# Reading an antibody interface on a helix-turn-helix protein

A phenylalanine on one of the target's helices offers its flat, oily ring to the binder, with an arginine right beside it. The target is a helix-turn-helix protein from Sphingobacteriaceae, and the binder is an antibody Fv. Every structure and every effect on binding described here is predicted by computation, not measured.

Target sequence: MEDISSTTILQNIRVLRQERKYSQEYMAFRLTFSQNAYSKLERGLTRLTLERLAQIAEILGTTLSELIKEPAEEKAPDE

Starting design: VH: EVQLVESGGGLVQPGGSLRLSCAASGFTFSEYIMTWVRQAPGKGLEWVSVINMAGAAPYADSVKGRFTISRHNSKNTLFLQMNSLRAEDTAVYYCARETLRLIFDVWGQGTTVTVSS VL: DIQMTQSPSSLSASVGDRVTITCRASQSIGTRLNWYQQKPGKAPKLLIFATSTLYTGAPSRFSGSGSGTDFTLTISSLQPEDFATYYCQQSGSYFPWTFGQGTKLEIK

Modelled complex:
């Protein structure tokens, strides 16, 4: 139960980050992480808290609702 | 209310060193990413360096290895140590505040650095 | 590095005119584009962020539009205090963050 949403969320983060052309180093900088720590977060190797998810949504210019949505068979993300 | 005040500019010879300070007030300094941007006389704006809340600090290629950005969160002060100064470093140096969604929403009035013989 | 090219480099206009300044990025930056106003001898001031969002306290006659590589700042009815240089700035890529070369607006 615990990681089904987490896997979807991490993929949504990765897709949106890549669409905005932000590097993992940029995300790490904005979150006050090391680049290695952010890479581990995106790979599911560290806990993703609600607070960090909200920060990531803010950096990506999106909402928590968009980050938790089911995968790509829905409409294209808004800008 | 929210203010940034730069100081420490002056005239320096090529190869010299100078340390700029930026005093912050009216906001929780430790919660913001802080930035130096410079403007050469009659020219546009150039990003110099930025520092996050934990001290990670990327630099523009033109200053990398010569400049060091730092911060003292308990004193609400941002610094720029400039070594091995060159004529092309002559500029007004601005400090600026950044939020997660904004790049540079509050600026200081700048301090002038002149590098000449 | 992403290069930002502004057009025109300068223009003159009369009070009350509608003024348009453009900014082009060398590659797509999505909507991560900011506009700053700088008056002579003063620091830049944020006008617009995220392409079209007016910064708090900026006059409503300023608006922004665009996406991808082509962006526009518009002043709907020019006022005397709008005499300044305007800069676009991208935050759509990893460092460095780059500025356009500026557009100087002179009031006739």
């Amino acid at each position: 139960m615990e990681d089904i949403s987490s896997t979807t969320i991490l993929q949504n983060i990765r897709v949106l980050r890549q669409e905005r052309k932000y590097s993992q180093e940029y995300m790490a900088f904005r979150l006050t992480f090391s680049q290695n720590a952010y890479s581990k977060l995106e790979r599911g190797l560290t806990r993703l808290t609600l607070e960090r998810l909200a920060q990531i949504a803010e950096i990506l210019g999106t909402t928590l609702s968009e980050l938790i949505k089911e995968p790509a068979e829905e409409k294209a993300p808004d800008e | 209310e929210v203010q940034l005040v730069e100081s420490g500019g002056g005239l320096v010879q090529p190869g010299g060193s100078l340390r700029l300070s930026c005093a912050a007030s009216g906001f929780t300094f430790s919660e913001y990413i802080m930035t130096w941007v410079r403007q050469a006389p009659g020219k546009g704006l150039e990003w110099v360096s930025v520092i996050n809340m934990a001290g990670a600090a990327p630099y523009a290629d033109s200053v990398k290895g010569r400049f060091t950005i730092s911060r003292h969160n308990s004193k609400n002060t941002l610094f720029l140590q400039m070594n091995s100064l060159r004529a092309e470093d002559t500029a007004v140096y601005y400090c600026a505040r950044e939020t997660l969604r904004l790049i540079f929403d509050v600026w200081g009035q700048g301090t002038t650095v002149t590098v000449s013989s | 590095d992403i290069q930002m090219t502004q057009s025109p480099s300068s223009l003159s206009a009369s009070v009350g005119d509608r003024v348009t300044i453009t900014c082009r990025a060398s590659q797509s930056i999505g909507t991560r584009l900011n506009w700053y106003q700088q008056k002579p001898g003063k620091a830049p001031k944020l006008l617009i962020f995220a392409t079209s969002t007016l910064y708090t306290g900026a006059p409503s006659r300023f608006s922004g539009s665009g996406s991808g590589t082509d962006f526009t700042l518009t002043i709907s009815s020019l006022q005397p205090e709008d005499f300044a240089t305007y800069y676009c700035q991208q935050s759509g890529s990893y460092f460095p963050w780059t500025f356009g070369q500026g557009t100087k607006l002179e009031i006739k």

Numbering runs sequentially along each chain rather than by an antibody scheme. Binder residues are marked heavy or light, and unmarked residues belong to the target. Each step is made on, and compared with, the best design so far.

## The heavy loops along Phe29 and Arg30

Step 1. Heavy Ile51, in CDR-H2, only grazes Phe29. What does I51P do?

Prediction: The swap is predicted to weaken binding and is dropped. No reliable pose emerges. Proline restricts the backbone and lacks an amide hydrogen, so it may distort the loop that faces Phe29.

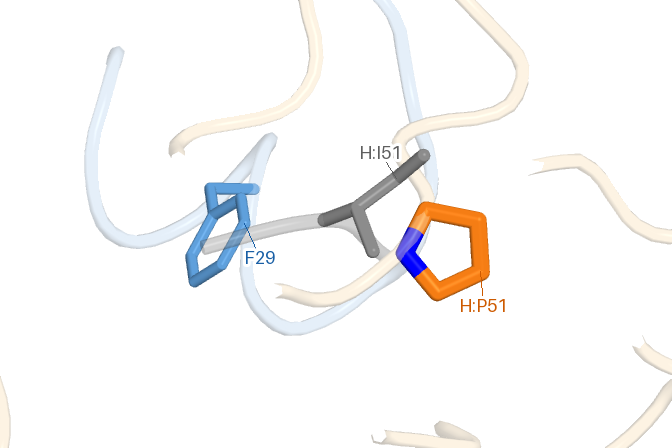
Heavy I51P near Phe29, with the old side chain in gray, the new one in orange and target residues in blue. In every panel, a dashed line is a polar contact in that particular model; the text follows the consensus of the predictions, so the two can differ.

Step 2. Heavy Ala54 brushes Thr32, and light Trp97, in CDR-L3, rests on Tyr26. How do heavy A54L and light W97M fare together?

Prediction: They perform about the same in silico and are not kept. Heavy Leu54 packs against Thr32, but light Met97 only skims Arg30, and the backbones of heavy Thr99 and Leu100 lose their hydrogen bonds to Arg30. Gains and losses may cancel.

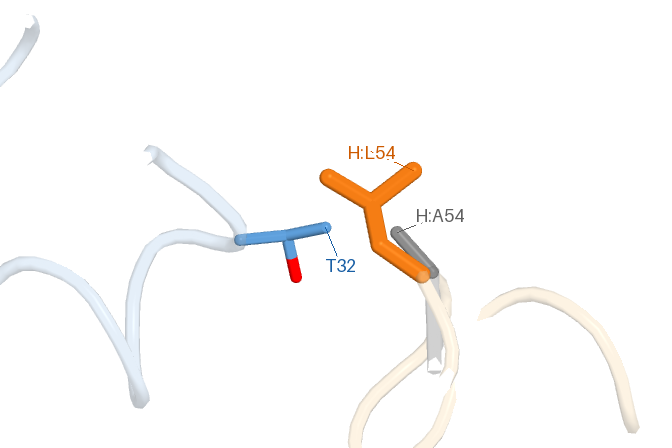
Heavy A54L beside Thr32.

Step 3. Heavy Leu100, in CDR-H3, lies against Glu58 and Ile59 while its backbone hydrogen-bonds to Arg30. Light Gly92 lightly touches Arg20, Lys21 and Tyr22. What follows from heavy L100D with light G92D?

Prediction: The pair underperforms in silico, yields no trustworthy pose and is discarded. Aspartate may be unwelcome beside acidic Glu58 and nonpolar Ile59, or there may be little room at the glycine. Neither swap can be singled out.

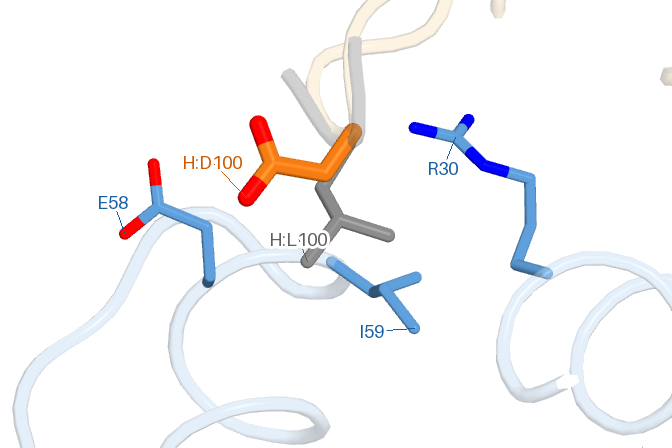
Heavy L100D laid onto the earlier design's pose, with Arg30, Glu58 and Ile59.

Step 4. Heavy Ile51 still sits at the fringe of Phe29. What about I51V?

Prediction: Predicted binding is essentially unchanged, and isoleucine stays. Valine touches Phe29 just as faintly. It keeps a branched shape and an ordinary backbone, which suggests that proline's trouble was structural.

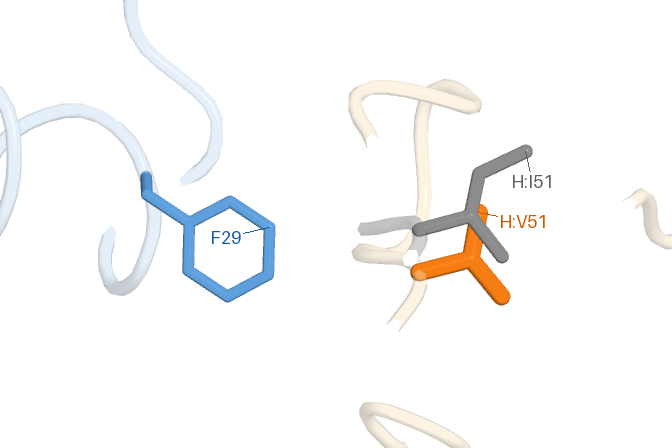
Heavy I51V near Phe29.

## The light loops and the surface from Lys21 to Arg30

Step 5. Light Ser28, in CDR-L1, has no lasting contact with the target. Does S28R change anything?

Prediction: It makes no real difference in silico and is set aside. The arginine finds no steady partner either, probably because this position lies outside the interface.

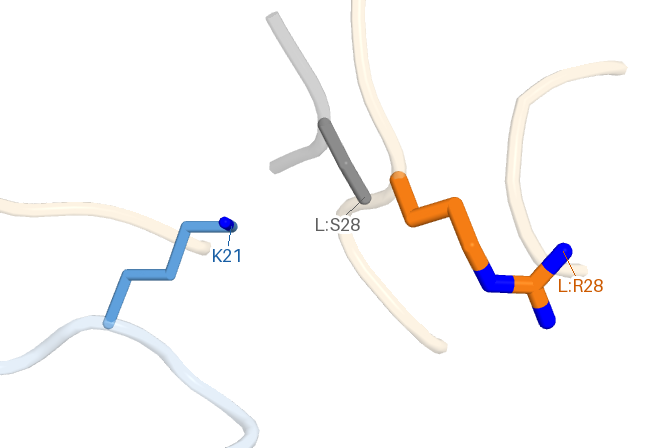
Light S28R, with Lys21 of the target.

Step 6. Heavy Pro58 leans on Phe29, and light Phe95 lies against Tyr26 and Phe29. What happens with heavy P58R and light F95Y?

Prediction: The pair is predicted to strengthen binding greatly and becomes the best design so far. Heavy Arg58 still packs on Phe29 and adds a salt bridge to Glu25. Light Tyr95 keeps the aromatic packing and hydrogen-bonds to Arg30. Each adds a polar partner without giving up its nonpolar contact, a plausible source of the gain, though the credit cannot be divided.

The surroundings shift too. The heavy Met53 backbone bonds to Thr32, and light Trp97 bonds to Tyr26 and packs on Arg30. Light Arg32 is no longer close to the like charge of Arg20, but loses hydrogen bonds to Tyr22 and the Ile59 backbone.

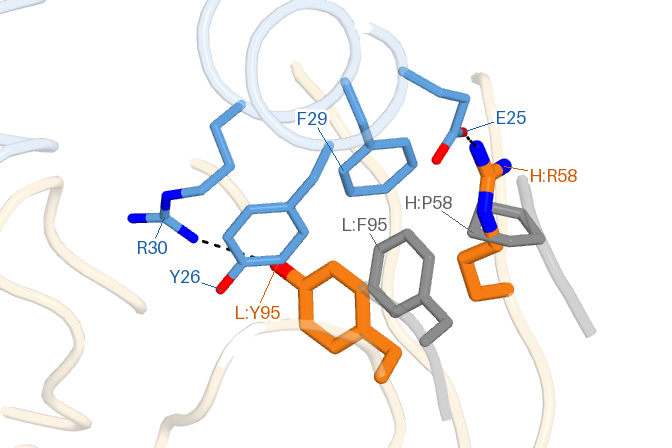
Light F95Y and heavy P58R, with Glu25, Tyr26, Phe29 and Arg30.

Step 7. Heavy Asn52 hydrogen-bonds to the Phe29 backbone and nestles against Phe29 and Thr32. How does N52R fare?

Prediction: It underperforms badly in silico and is dropped. The model cannot place the binder with confidence. A short amide seems to fit this spot, whereas a long, charged arginine probably crowds it and forfeits the backbone bond.

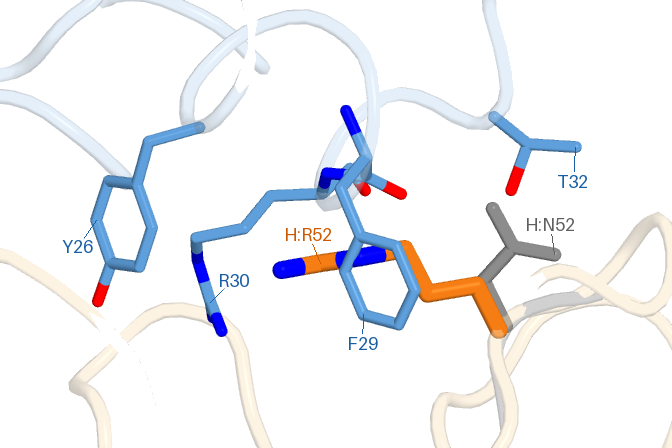
Heavy N52R laid onto the earlier design's pose, with Tyr26, Phe29, Arg30 and Thr32.

Step 8. Light Tyr94, in CDR-L3, now makes only glancing contact with Tyr26. What does Y94E do?

Prediction: This swap outperforms the best design so far in silico and is carried forward. Light Glu94 hydrogen-bonds to both the backbone and side chain of Ser23, and packs on Tyr26. Ser23 lies just before a helix, where exposed backbone amides often suit a carboxylate, and that likely explains the gain.

Light Arg32 regains its bond to the Ile59 backbone but stops packing on Tyr22. Heavy Leu100 loses contact with Glu58, and the light Gly92 backbone loses a bond to Tyr26.

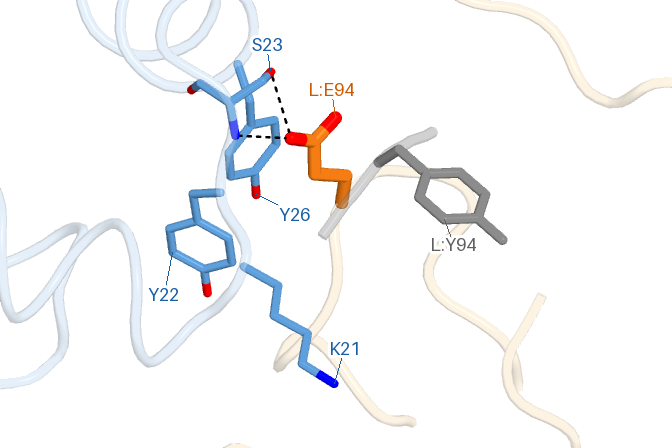
Light Y94E, with Lys21, Tyr22, Ser23 and Tyr26.

## Around Glu58, Thr32 and Arg30

Step 9. Heavy Ala56 sits against Phe29, and heavy Arg101 forms a salt bridge with Glu58. What comes of heavy A56N with heavy R101K?

Prediction: Modelled binding holds level, and neither swap is kept. The asparagine still packs on Phe29 and the lysine still pairs with Glu58, so both jobs appear to be covered.

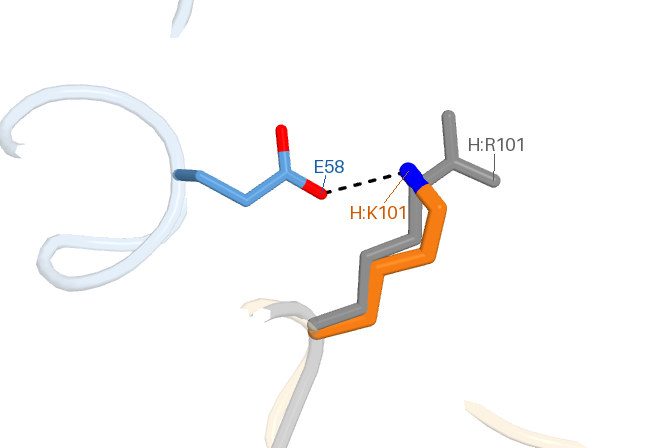
Heavy R101K facing Glu58.

Step 10. Heavy Asn52 holds the Phe29 backbone and touches Phe29 and Thr32. Heavy Met53 packs on Thr32 and bonds to it through its own backbone. What do heavy N52K and M53N do together?

Prediction: They are predicted to weaken binding sharply and are discarded. Heavy Lys52 still touches Phe29 but bonds to the Phe33 backbone instead. Heavy Asn53 packs on Thr32 without the backbone bond, and heavy Ala56 leaves Phe29. New contacts from heavy Ile33 to Phe29 and light Trp97 to Tyr26 do not compensate. Step 7 makes the long, positive side chain at heavy 52 the likelier cause, although this pair cannot prove it.

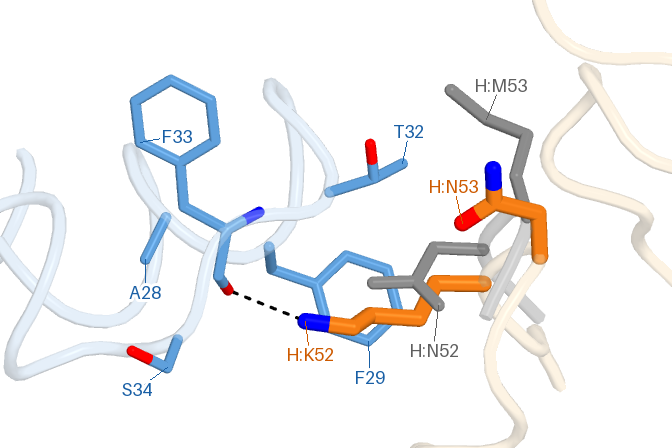
Heavy N52K and M53N, with Ala28, Phe29, Thr32, Phe33 and Ser34.

Step 11. Light Arg32, in CDR-L1, hydrogen-bonds to the backbones of Glu58 and Ile59. How does R32F compare?

Prediction: The two are about even in silico, so arginine stays. The ring packs on Arg20 and Gly61, perhaps making up for the missing bonds. Light Tyr95 also trades its hydrogen bond to Arg30 for packing.

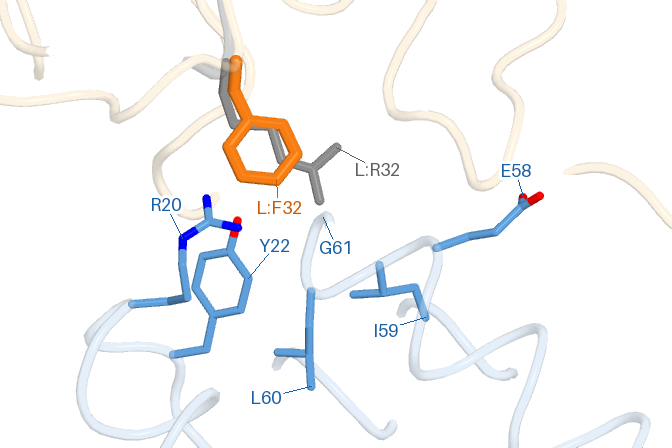
Light R32F, with Arg20, Tyr22, Glu58, Ile59, Leu60 and Gly61.

Step 12. Light Trp97 lies against Arg30. What is the effect of W97Y?

Prediction: Computed binding hardly moves, and the swap is not adopted. The tyrosine hydrogen-bonds to Tyr26 and Arg30, while light Tyr95 loses its own bond to Arg30. Heavy Leu100 gains a backbone bond to Arg30, heavy Arg101 packs on Glu58, and light Arg32 bonds to Tyr22. The contacts do not explain why these additions bring no benefit.

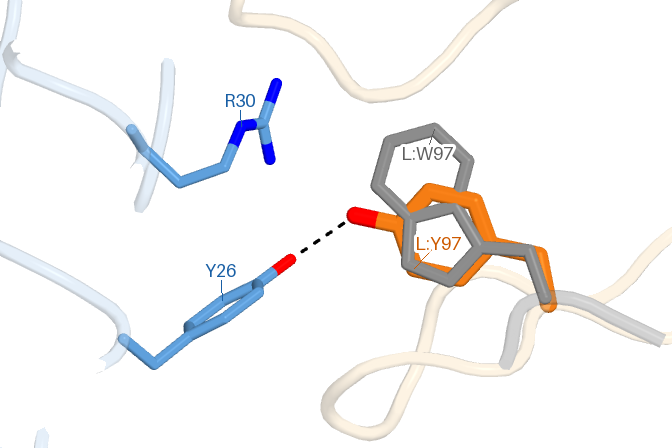
Light W97Y, with Tyr26 and Arg30.

Step 13. Heavy Arg101 pairs with Glu58. What does R101K do alone?

Prediction: It neither outperforms nor underperforms in silico, and arginine remains. Lysine keeps the salt bridge, so either positive side chain seems to serve.

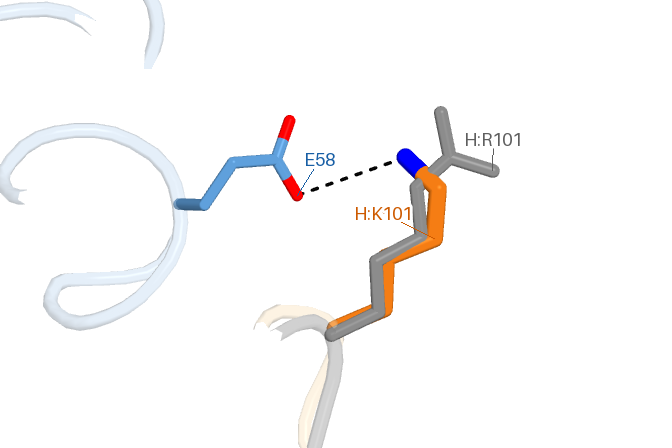
Heavy R101K on its own, opposite Glu58.

## The heavy-chain rim of Phe29

Step 14. Heavy Met53 meets Thr32 through packing and a backbone hydrogen bond. What happens with M53G?

Prediction: Binding is predicted to stay much the same, and methionine is retained. Glycine scarcely reaches Thr32, heavy Asn52 also stops packing there, and heavy Ile33 picks up Phe29. The Thr32 contacts look dispensable, which points further toward heavy 52 as the cause in step 10.

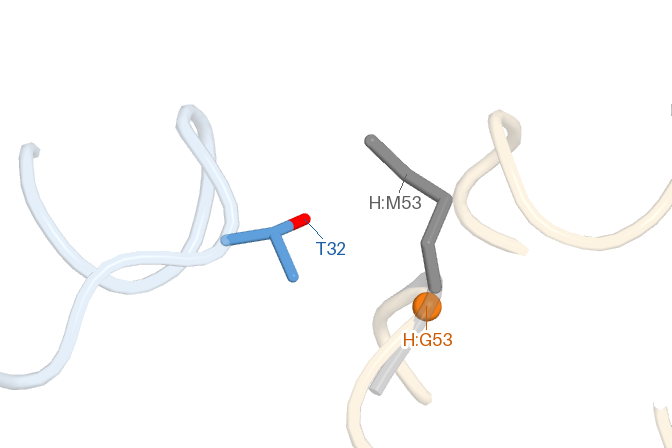
Heavy M53G beside Thr32.

Step 15. Heavy Ile33, in CDR-H1, packs against Arg30. What about I33L?

Prediction: The result is a tie in silico, so isoleucine stays. Leucine touches Phe29 as well as Arg30, but this reshaping of a nonpolar side chain apparently adds little.

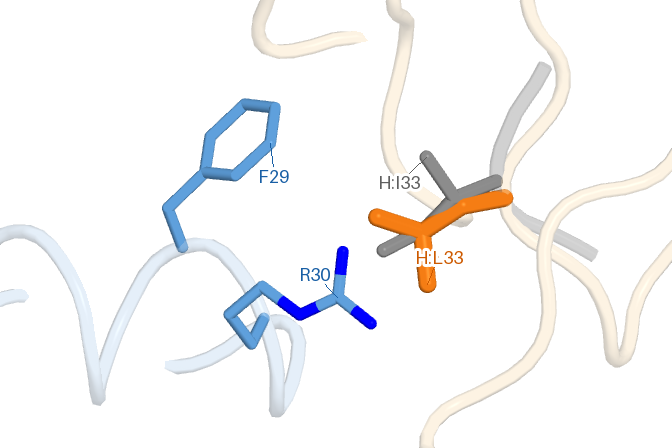
Heavy I33L, with Phe29 and Arg30.

Step 16. Heavy Ala57 is just within reach of Phe29. How does A57T fare?

Prediction: No clear change in binding is predicted, and the swap is left out. Threonine remains on the margin. Heavy Asn52 loses its packing on Thr32 and heavy Met53 its backbone bond there, again at no evident cost.

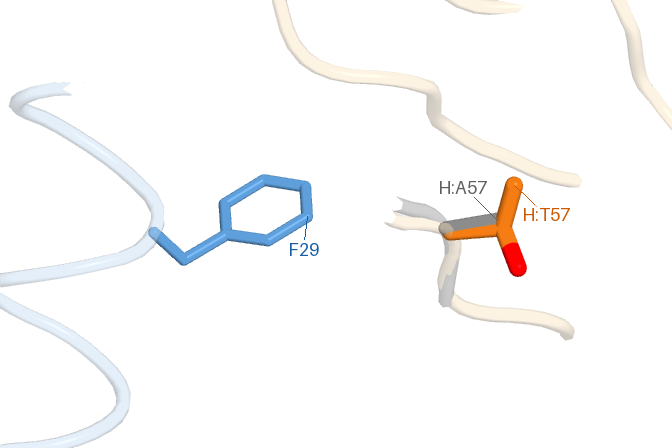
Heavy A57T near Phe29.

Step 17. Heavy Ala56 rests on Phe29. What does A56S do?

Prediction: Serine matches alanine in silico and is not kept. It packs on Phe29 too, as asparagine did, so modest polar side chains seem to be tolerated here.

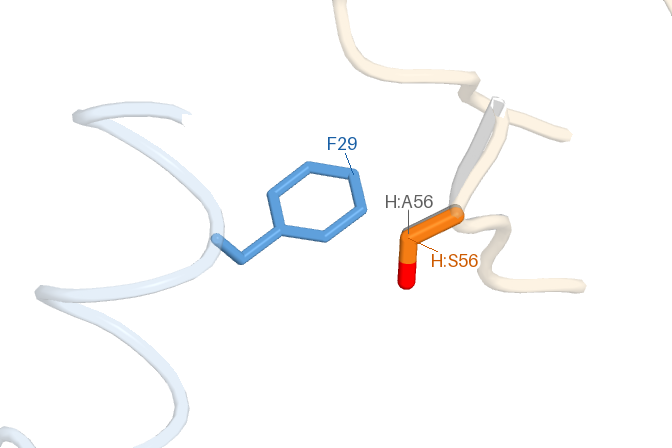
Heavy A56S against Phe29.

## The whole interface

The best design overall comes from step 8 and carries heavy P58R, light F95Y and light Y94E. It far outperforms the starting design in silico, and its interface is predicted with confidence.

Final design: VH: EVQLVESGGGLVQPGGSLRLSCAASGFTFSEYIMTWVRQAPGKGLEWVSVINMAGAARYADSVKGRFTISRHNSKNTLFLQMNSLRAEDTAVYYCARETLRLIFDVWGQGTTVTVSS VL: DIQMTQSPSSLSASVGDRVTITCRASQSIGTRLNWYQQKPGKAPKLLIFATSTLYTGAPSRFSGSGSGTDFTLTISSLQPEDFATYYCQQSGSEYPWTFGQGTKLEIK

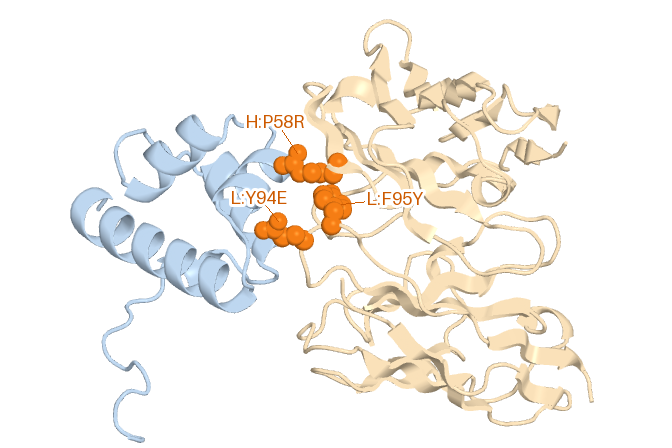
The final complex, with the target in pale blue, the binder in pale orange and the side chains that differ from the start as orange spheres.

The predictions favor a binder that encloses Phe29 and Arg30 and supplies polar partners around them. At heavy 52 they favor a compact asparagine bonded to the Phe29 backbone. They favor arginine at heavy 58, spanning Phe29 and Glu25, together with tyrosine at light 95, covering Tyr26 and Phe29 and reaching Arg30. Glutamate at light 94 suits Ser23. In the final model, Arg30 is also held by a salt bridge from heavy Glu98 and by the heavy Thr99 backbone, while heavy Leu100 packs on Gln55 and Ile59. Glu58 takes either arginine or lysine from heavy 101.

The swaps tried at heavy 33, 56 and 57, glycine at heavy 53, and the single swaps at light 28, 32 and 97 leave predicted binding about level, even when they add contacts. The predictions argue against proline at heavy 51, against aspartates placed together at heavy 100 and light 92, and above all against a long, positive side chain at heavy 52.